The target was the sulfur carrier subunit of molybdopterin synthase from Flavobacterium, a small protein that supplies sulfur for molybdenum cofactor synthesis.

Target sequence: MEIKIIAFGSIAELTGKEITVQASDVDSLKVTLQELFPELADRKYAVAVNMKVVQENLELKQNDTVALMPPYSGG

Starting binder, an 80-residue helical miniprotein: SEDYIANLSPSGKQAAMAEIAKLAERLIEELEKEDPKKAERMDKAEDEVFELGPVELFKLLAKYSPKYAKKAFKLIVAAQ

In silico complex, binder last:
Amino acid sequence: MEIKIIAFGSIAELTGKEITVQASDVDSLKVTLQELFPELADRKYAVAVNMKVVQENLELKQNDTVALMPPYSGG
Amino acid sequence: SEDYIANLSPSGKQAAMAEIAKLAERLIEELEKEDPKKAERMDKAEDEVFELGPVELFKLLAKYSPKYAKKAFKLIVAAQ
């Protein structure tokens, strides 16, 4: 699946704002991102599919959009 | 609205960030068609406040469109 990704904040500094990758699910998407951007291995980030934060693996569909966000740990 | 968002749990704040960012990006895309300089200013402002958290991002969205901010808030509340 060709998946459109929008990155935010400091994550975008590593990946660029908009990127496209081939992935079938969130787990494989994370592996592909780490291969393309090795610095992500040392960075925590949140993944949202169609702007809903995901906490488990999820299959991706052709028109899904993925957001990469810095984790928010404030008060 | 701001107080509600400020008192969300960390996971709730992360979800709120996603909802606000979705509508902010949609608004930026619409502005790009009609006022590209305003869209660029909003996009840069979004980048500057994003890591400050969902309250500041919500304020930014409301500055550019109270209508979009109201929609974002309803979605944030519904997701809780």

The site spanned the target's strand residues Phe8 and Met69, with Ser10 and Lys17 nearby and loops carrying Met51, Val53 and Pro70 through Tyr72. All structures and binding effects here were computed, and none was measured. Each round mutated the parent, meaning the best binder so far.

## Round 1: Lys13 and Glu25

Lys13 to Leu was paired with Glu25 to Trp. The lysine had rested on target Tyr72, while the glutamate touched target Phe8 and formed a salt bridge with Lys17. Modeling suggested that the pair loosened binding, and the parent stayed. The variant could not be placed reliably, and neither mutation could be blamed alone.

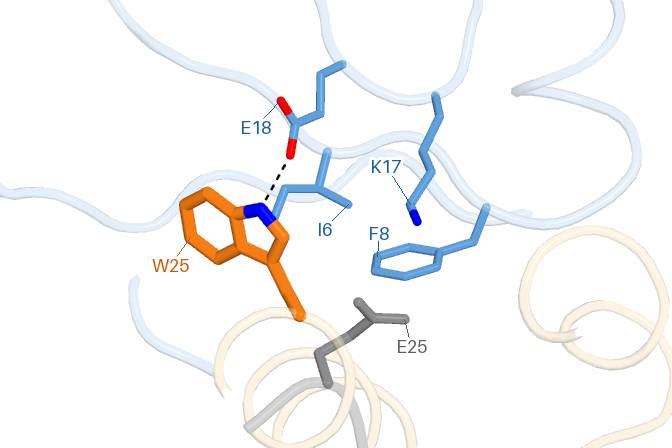
Glu25 to Trp near target Ile6, Phe8, Lys17 and Glu18, with the old side chain gray, the new one orange and target residues blue. Dashes in these pictures mark polar contacts in a single prediction; the text follows the consensus of the predictions, so the two can differ.

## Round 2: Gly53 and Pro54

Gly53 to Met and Pro54 to Val changed a loop residue that grazed target Tyr72 and a helix 4 residue that lay against it. Together they compromised predicted affinity and were dropped. No dependable binding geometry emerged; the turn may rely on the unusual backbone preferences of glycine or proline.

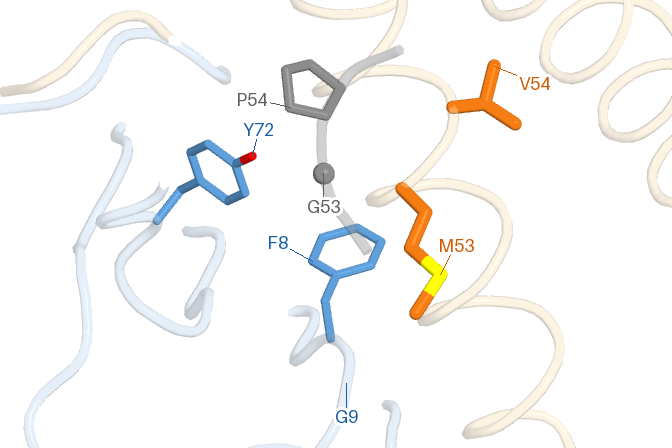
Gly53 to Met and Pro54 to Val, overlaid on the parent's pose, with target Phe8, Gly9 and Tyr72.

## Round 3: Gln14

Gln14 to Leu replaced a helix 2 residue that touched target Ala46, Val53 and Pro71 and hydrogen-bonded to the backbone of Pro70 and Tyr72. The computed verdict was an impaired binder, so glutamine stayed. The variant's placement was uncertain, plausibly because leucine's side chain cannot make those bonds.

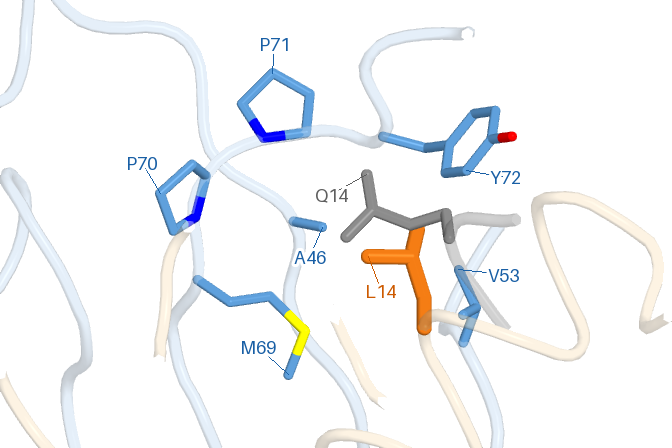
Gln14 to Leu among target Ala46, Val53, Pro70, Pro71 and Tyr72.

## Round 4: Pro10

Pro10 to Phe enlarged a helix 2 residue that only brushed target Tyr72 and Gly74. Carrying it, the binder was predicted to be weaker than the parent, which was retained. There was no trustworthy complex to explain why.

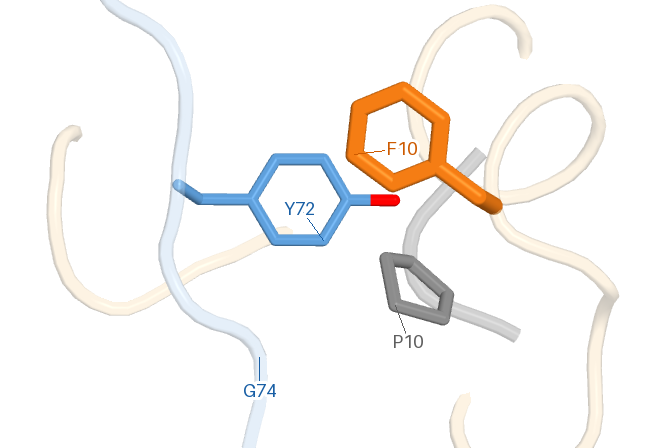
Pro10 to Phe beside target Tyr72 and Gly74.

## Round 5: Ala15

Ala15 to Gln lengthened a helix 2 side chain that scarcely reached target Val53. I'd call it a predicted winner, and it entered the parent. The glutamine lay against target Val53 and hydrogen-bonded to the backbone of Met51 and Val53. Its amide probably satisfied loop backbone groups that alanine could not.

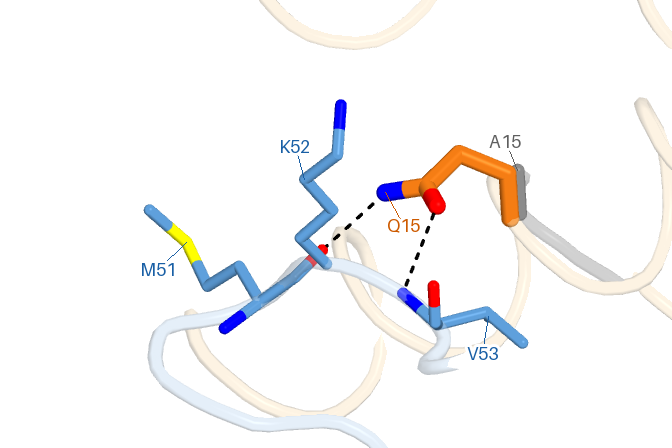
Ala15 to Gln beside target Met51, Lys52 and Val53.

## Round 6: Lys13

Lys13 to Thr shortened a helix 2 side chain lying on target Tyr72. The modeled complex suggested looser binding, so lysine stayed. Threonine touched target Gly74 instead. Binder Phe50 gained contact with Tyr72 and binder Pro54 lost it, hinting that the target's tail had shifted. A long side chain may support that ring better than a short, branched one.

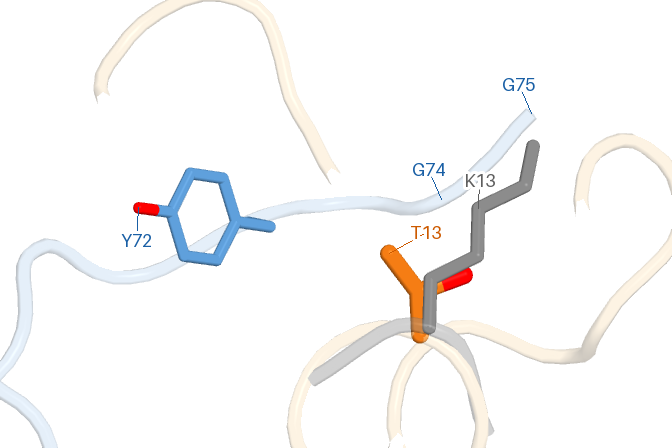
Lys13 to Thr with target Tyr72, Gly74 and Gly75.

## Round 7: Glu25

Glu25 to Tyr replaced the helix 2 acid that touched target Phe8 and paired with Lys17. Introduced into the binder, it improved predicted affinity and was kept. Tyrosine contacted target Ile6, Phe8, Lys17 and Glu18, hydrogen-bonding to the last. An uncharged residue that covered nonpolar surface and still offered a hydrogen bond apparently outweighed the salt bridge.

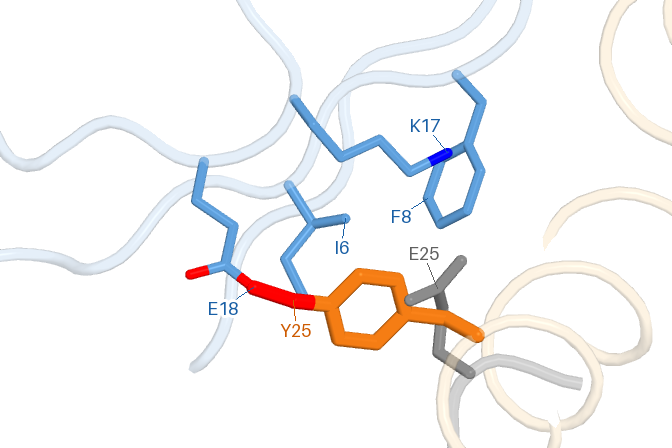
Glu25 to Tyr with target Ile6, Phe8, Lys17 and Glu18.

## Round 8: Gln14

Gln14 to Leu recurred in the updated parent, where glutamine still sat against target Ala46, Val53 and Pro71 and bonded to the Pro70 and Tyr72 backbone. The predicted verdict was a severely impaired binder, and it was discarded. Again no reliable complex emerged, suggesting that gains elsewhere could not replace this polar anchor.

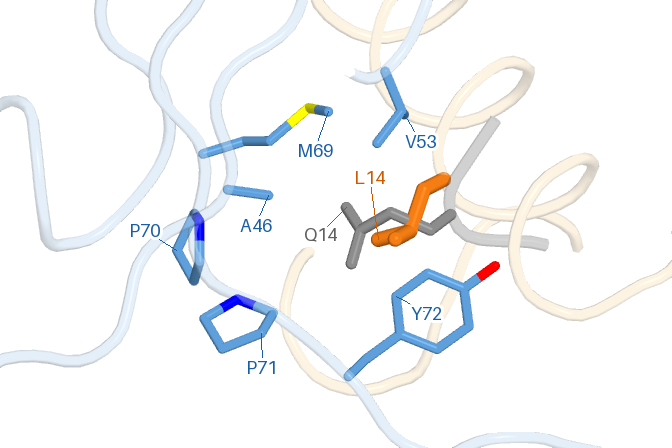
Gln14 to Leu with target Ala46, Val53 and Met69 through Tyr72.

## Round 9: Glu19

Glu19 to Ile altered a helix 2 residue in marginal contact with target Met51. With isoleucine, the binder was expected to be stronger, and it became the parent. The contact remained marginal, and binder Met17 slipped off target Tyr72, so the contacts did not explain the gain. Removing a charge near the methionine may have helped.

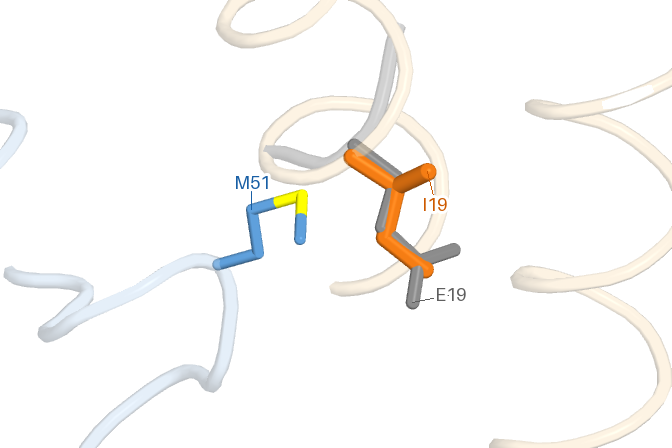
Glu19 to Ile beside target Met51.

## Round 10: Glu46 and Asp47

Glu46 to Leu came with Asp47 to Glu on helix 3. In the parent, Glu46 paired with target Lys17 and Asp47 had no stable partner. I'd count the pair a computed win, and both were carried forward. Leu46 settled on target Phe8, while Glu47 and binder Asp43 formed salt bridges with Lys17. Dividing nonpolar and charged roles this way probably suited the site, though neither mutation was tested alone.

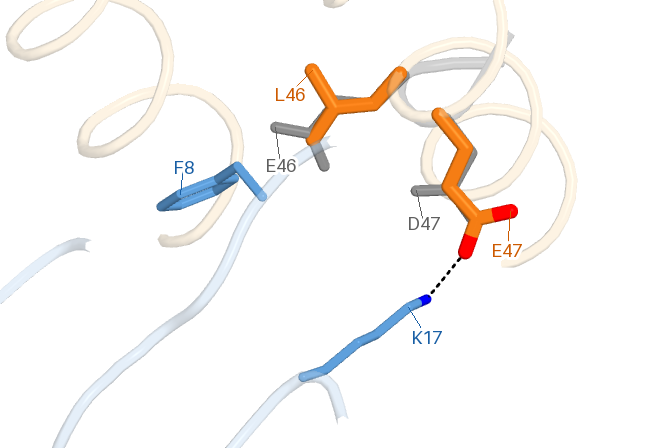
Glu46 to Leu and Asp47 to Glu with target Phe8 and Lys17.

## Round 11: Gln14 and Met17

Gln14 to Arg and Met17 to Arg replaced the backbone-binding glutamine and a helix 2 neighbor now back on target Tyr72. The model pointed to looser binding, and both were dropped. Arg14 bonded to the backbone of target Tyr72 and Ser73 but left Ala46, Val53 and Pro71, while Arg17 took over the bond to target Pro70. Arginine may be too large for the glutamine's niche, but either mutation could have been responsible.

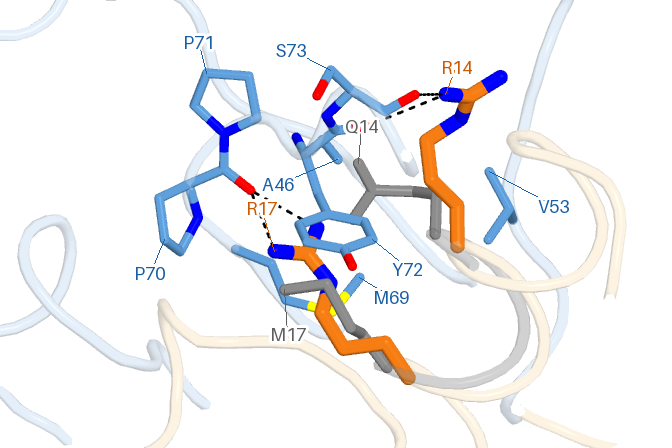
Gln14 to Arg and Met17 to Arg with target Ala46, Val53 and Met69 through Ser73.

## Round 12: Glu51

Glu51 to Asp shortened a helix 3 acid that touched target Pro70 and hydrogen-bonded to Ser10's side chain and backbone. Predicted affinity was about conserved, and the parent stood. Aspartate kept those interactions, so either length seemed able to deliver the carboxylate.

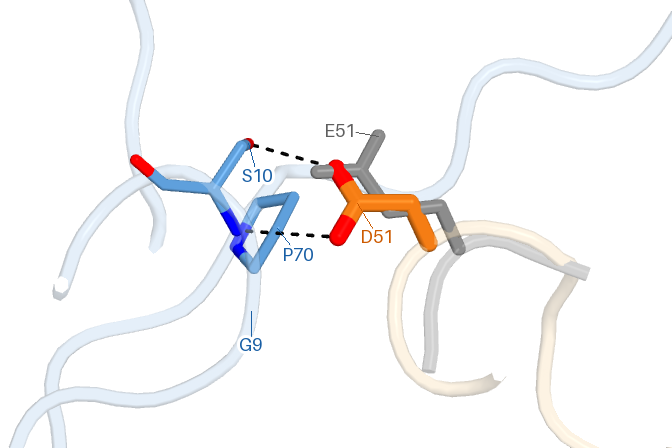
Glu51 to Asp with target Gly9, Ser10 and Pro70.

## Round 13: Ala21

Ala21 to Val added bulk where helix 2 met target Phe8. The modeled verdict was a greatly impaired binder, so alanine remained. Valine still touched Phe8, but binder Ala18, Asp43 and Leu46 lost target Met69, Lys17 and Phe8, respectively. The branched side chain probably wedged closely fitting surfaces apart.

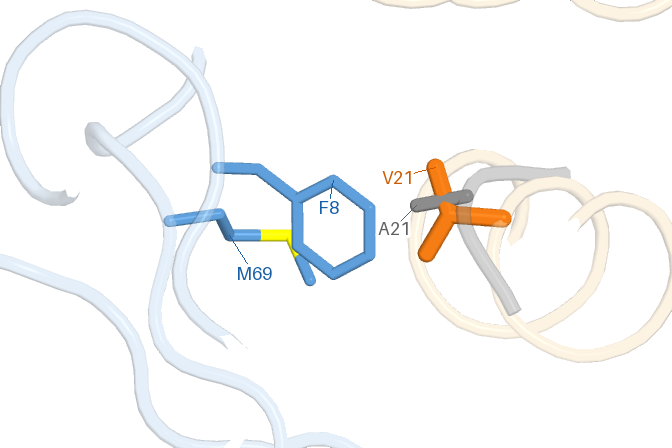
Ala21 to Val with target Phe8 and Met69.

## Round 14: Leu46

Leu46 to Arg changed a helix 3 residue resting on target Phe8. Carrying arginine, the binder was predicted to be far weaker and was set aside. Arg46 lost that contact and sat near target Lys17, likely adding repulsion between positive charges to the cost of lost packing.

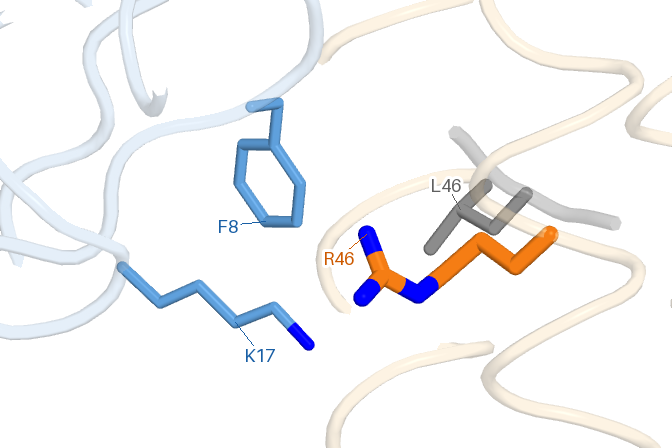
Leu46 to Arg with target Phe8 and Lys17.

## Round 15: Lys22

Lys22 to Val replaced a helix 2 residue lying against target Met51. I'd call this a winner for predicted binding, and it joined the parent. Valine touched target Met51 and Thr65, binder Ile19 and Leu23 closed onto Met51, and binder Tyr25 bonded to target Lys4. A compact nonpolar group probably let the helix settle around the methionine, offsetting losses such as binder Gln14's bond to target Pro70.

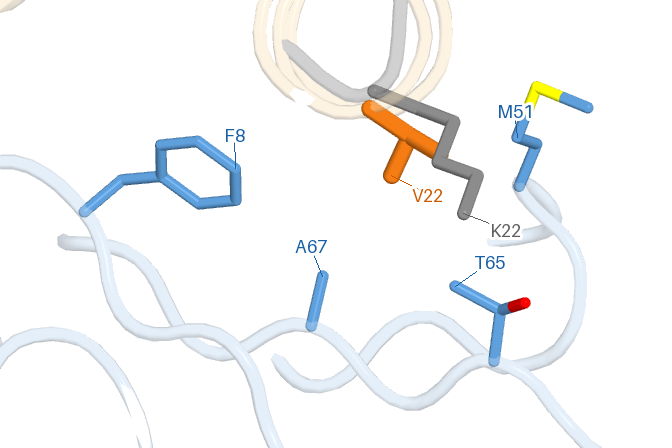
Lys22 to Val with target Phe8, Met51, Thr65 and Ala67.

## Round 16: Tyr25

Tyr25 to Gln exchanged a residue that covered target Ile6 and Phe8 and hydrogen-bonded to Lys4 and Glu18. The modeled complex suggested essentially unchanged binding, and tyrosine stayed. Glutamine still covered Ile6 and Phe8 and bonded to target Lys17 instead, implying that an aromatic ring was not required.

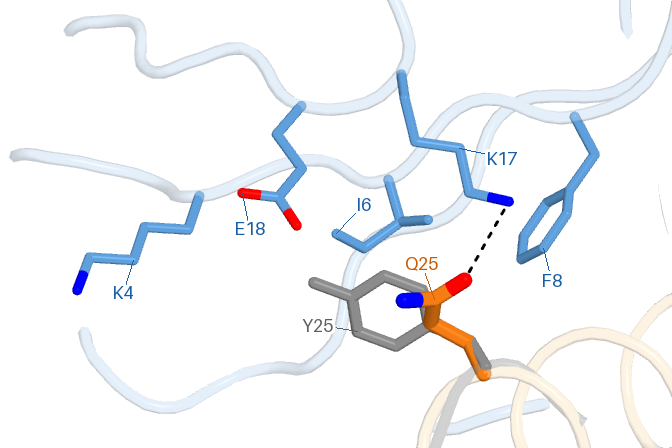
Tyr25 to Gln with target Lys4, Ile6, Phe8, Lys17 and Glu18.

## Round 17: Gln14 and Ile19

Gln14 to Arg was combined with Ile19 to Val. The glutamine had nestled among target Ala46, Val53, Pro71 and Tyr72, and the isoleucine against Met51. Together the mutations reduced computed affinity, and neither was kept. Val19 held its contact, but Arg14 only skimmed Val53 and Tyr72 and lacked the glutamine's backbone bond. That made arginine the likelier cause, though it was not isolated.

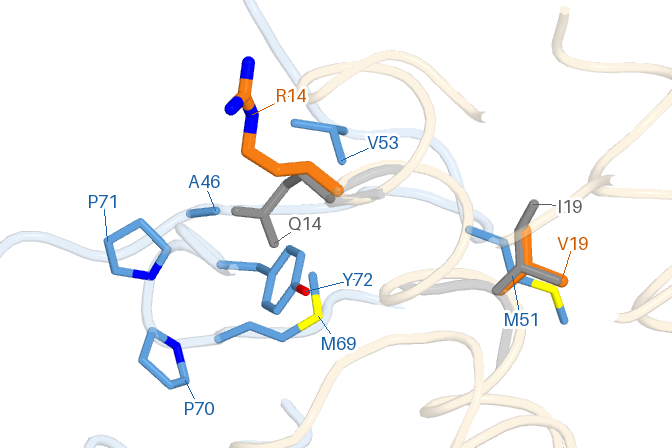
Gln14 to Arg and Ile19 to Val with target Ala46, Met51, Val53 and Met69 through Tyr72.

## The resulting binder

The best design carried Ala15 to Gln, Glu19 to Ile, Lys22 to Val, Glu25 to Tyr, Glu46 to Leu and Asp47 to Glu. It was predicted to bind far better than the start, with a confidently modeled interface.

Final sequence: SEDYIANLSPSGKQQAMAIIAVLAYRLIEELEKEDPKKAERMDKALEEVFELGPVELFKLLAKYSPKYAKKAFKLIVAAQ

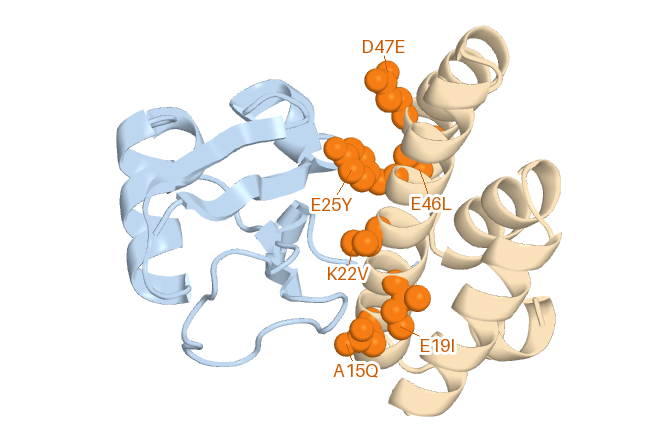
The final complex, with the target pale blue, the binder pale orange and side chains differing from the start as orange spheres.

## What the target wanted

Helices 2 and 3 carried most of the interface. Around target Phe8, the predictions favored a small binder Ala21, nonpolar Leu46 and Phe50, and an uncharged hydrogen-bonding residue, tyrosine or glutamine, at position 25. Around target Met51 they favored aliphatic residues at binder positions 19 and 22. The preferred polar contacts were binder Gln14 and Gln15 on the target's loop backbones, acids at 43 and 47 facing target Lys17, and either acid at 51 facing target Ser10.

The predictions argued most strongly against added bulk at binder position 21, positive charge at 46 and leucine at 14. Variants with arginine at 14, or replacing Pro10, Lys13 or the Gly53 and Pro54 pair, also fared worse, although several of those mutations were only tested in combination.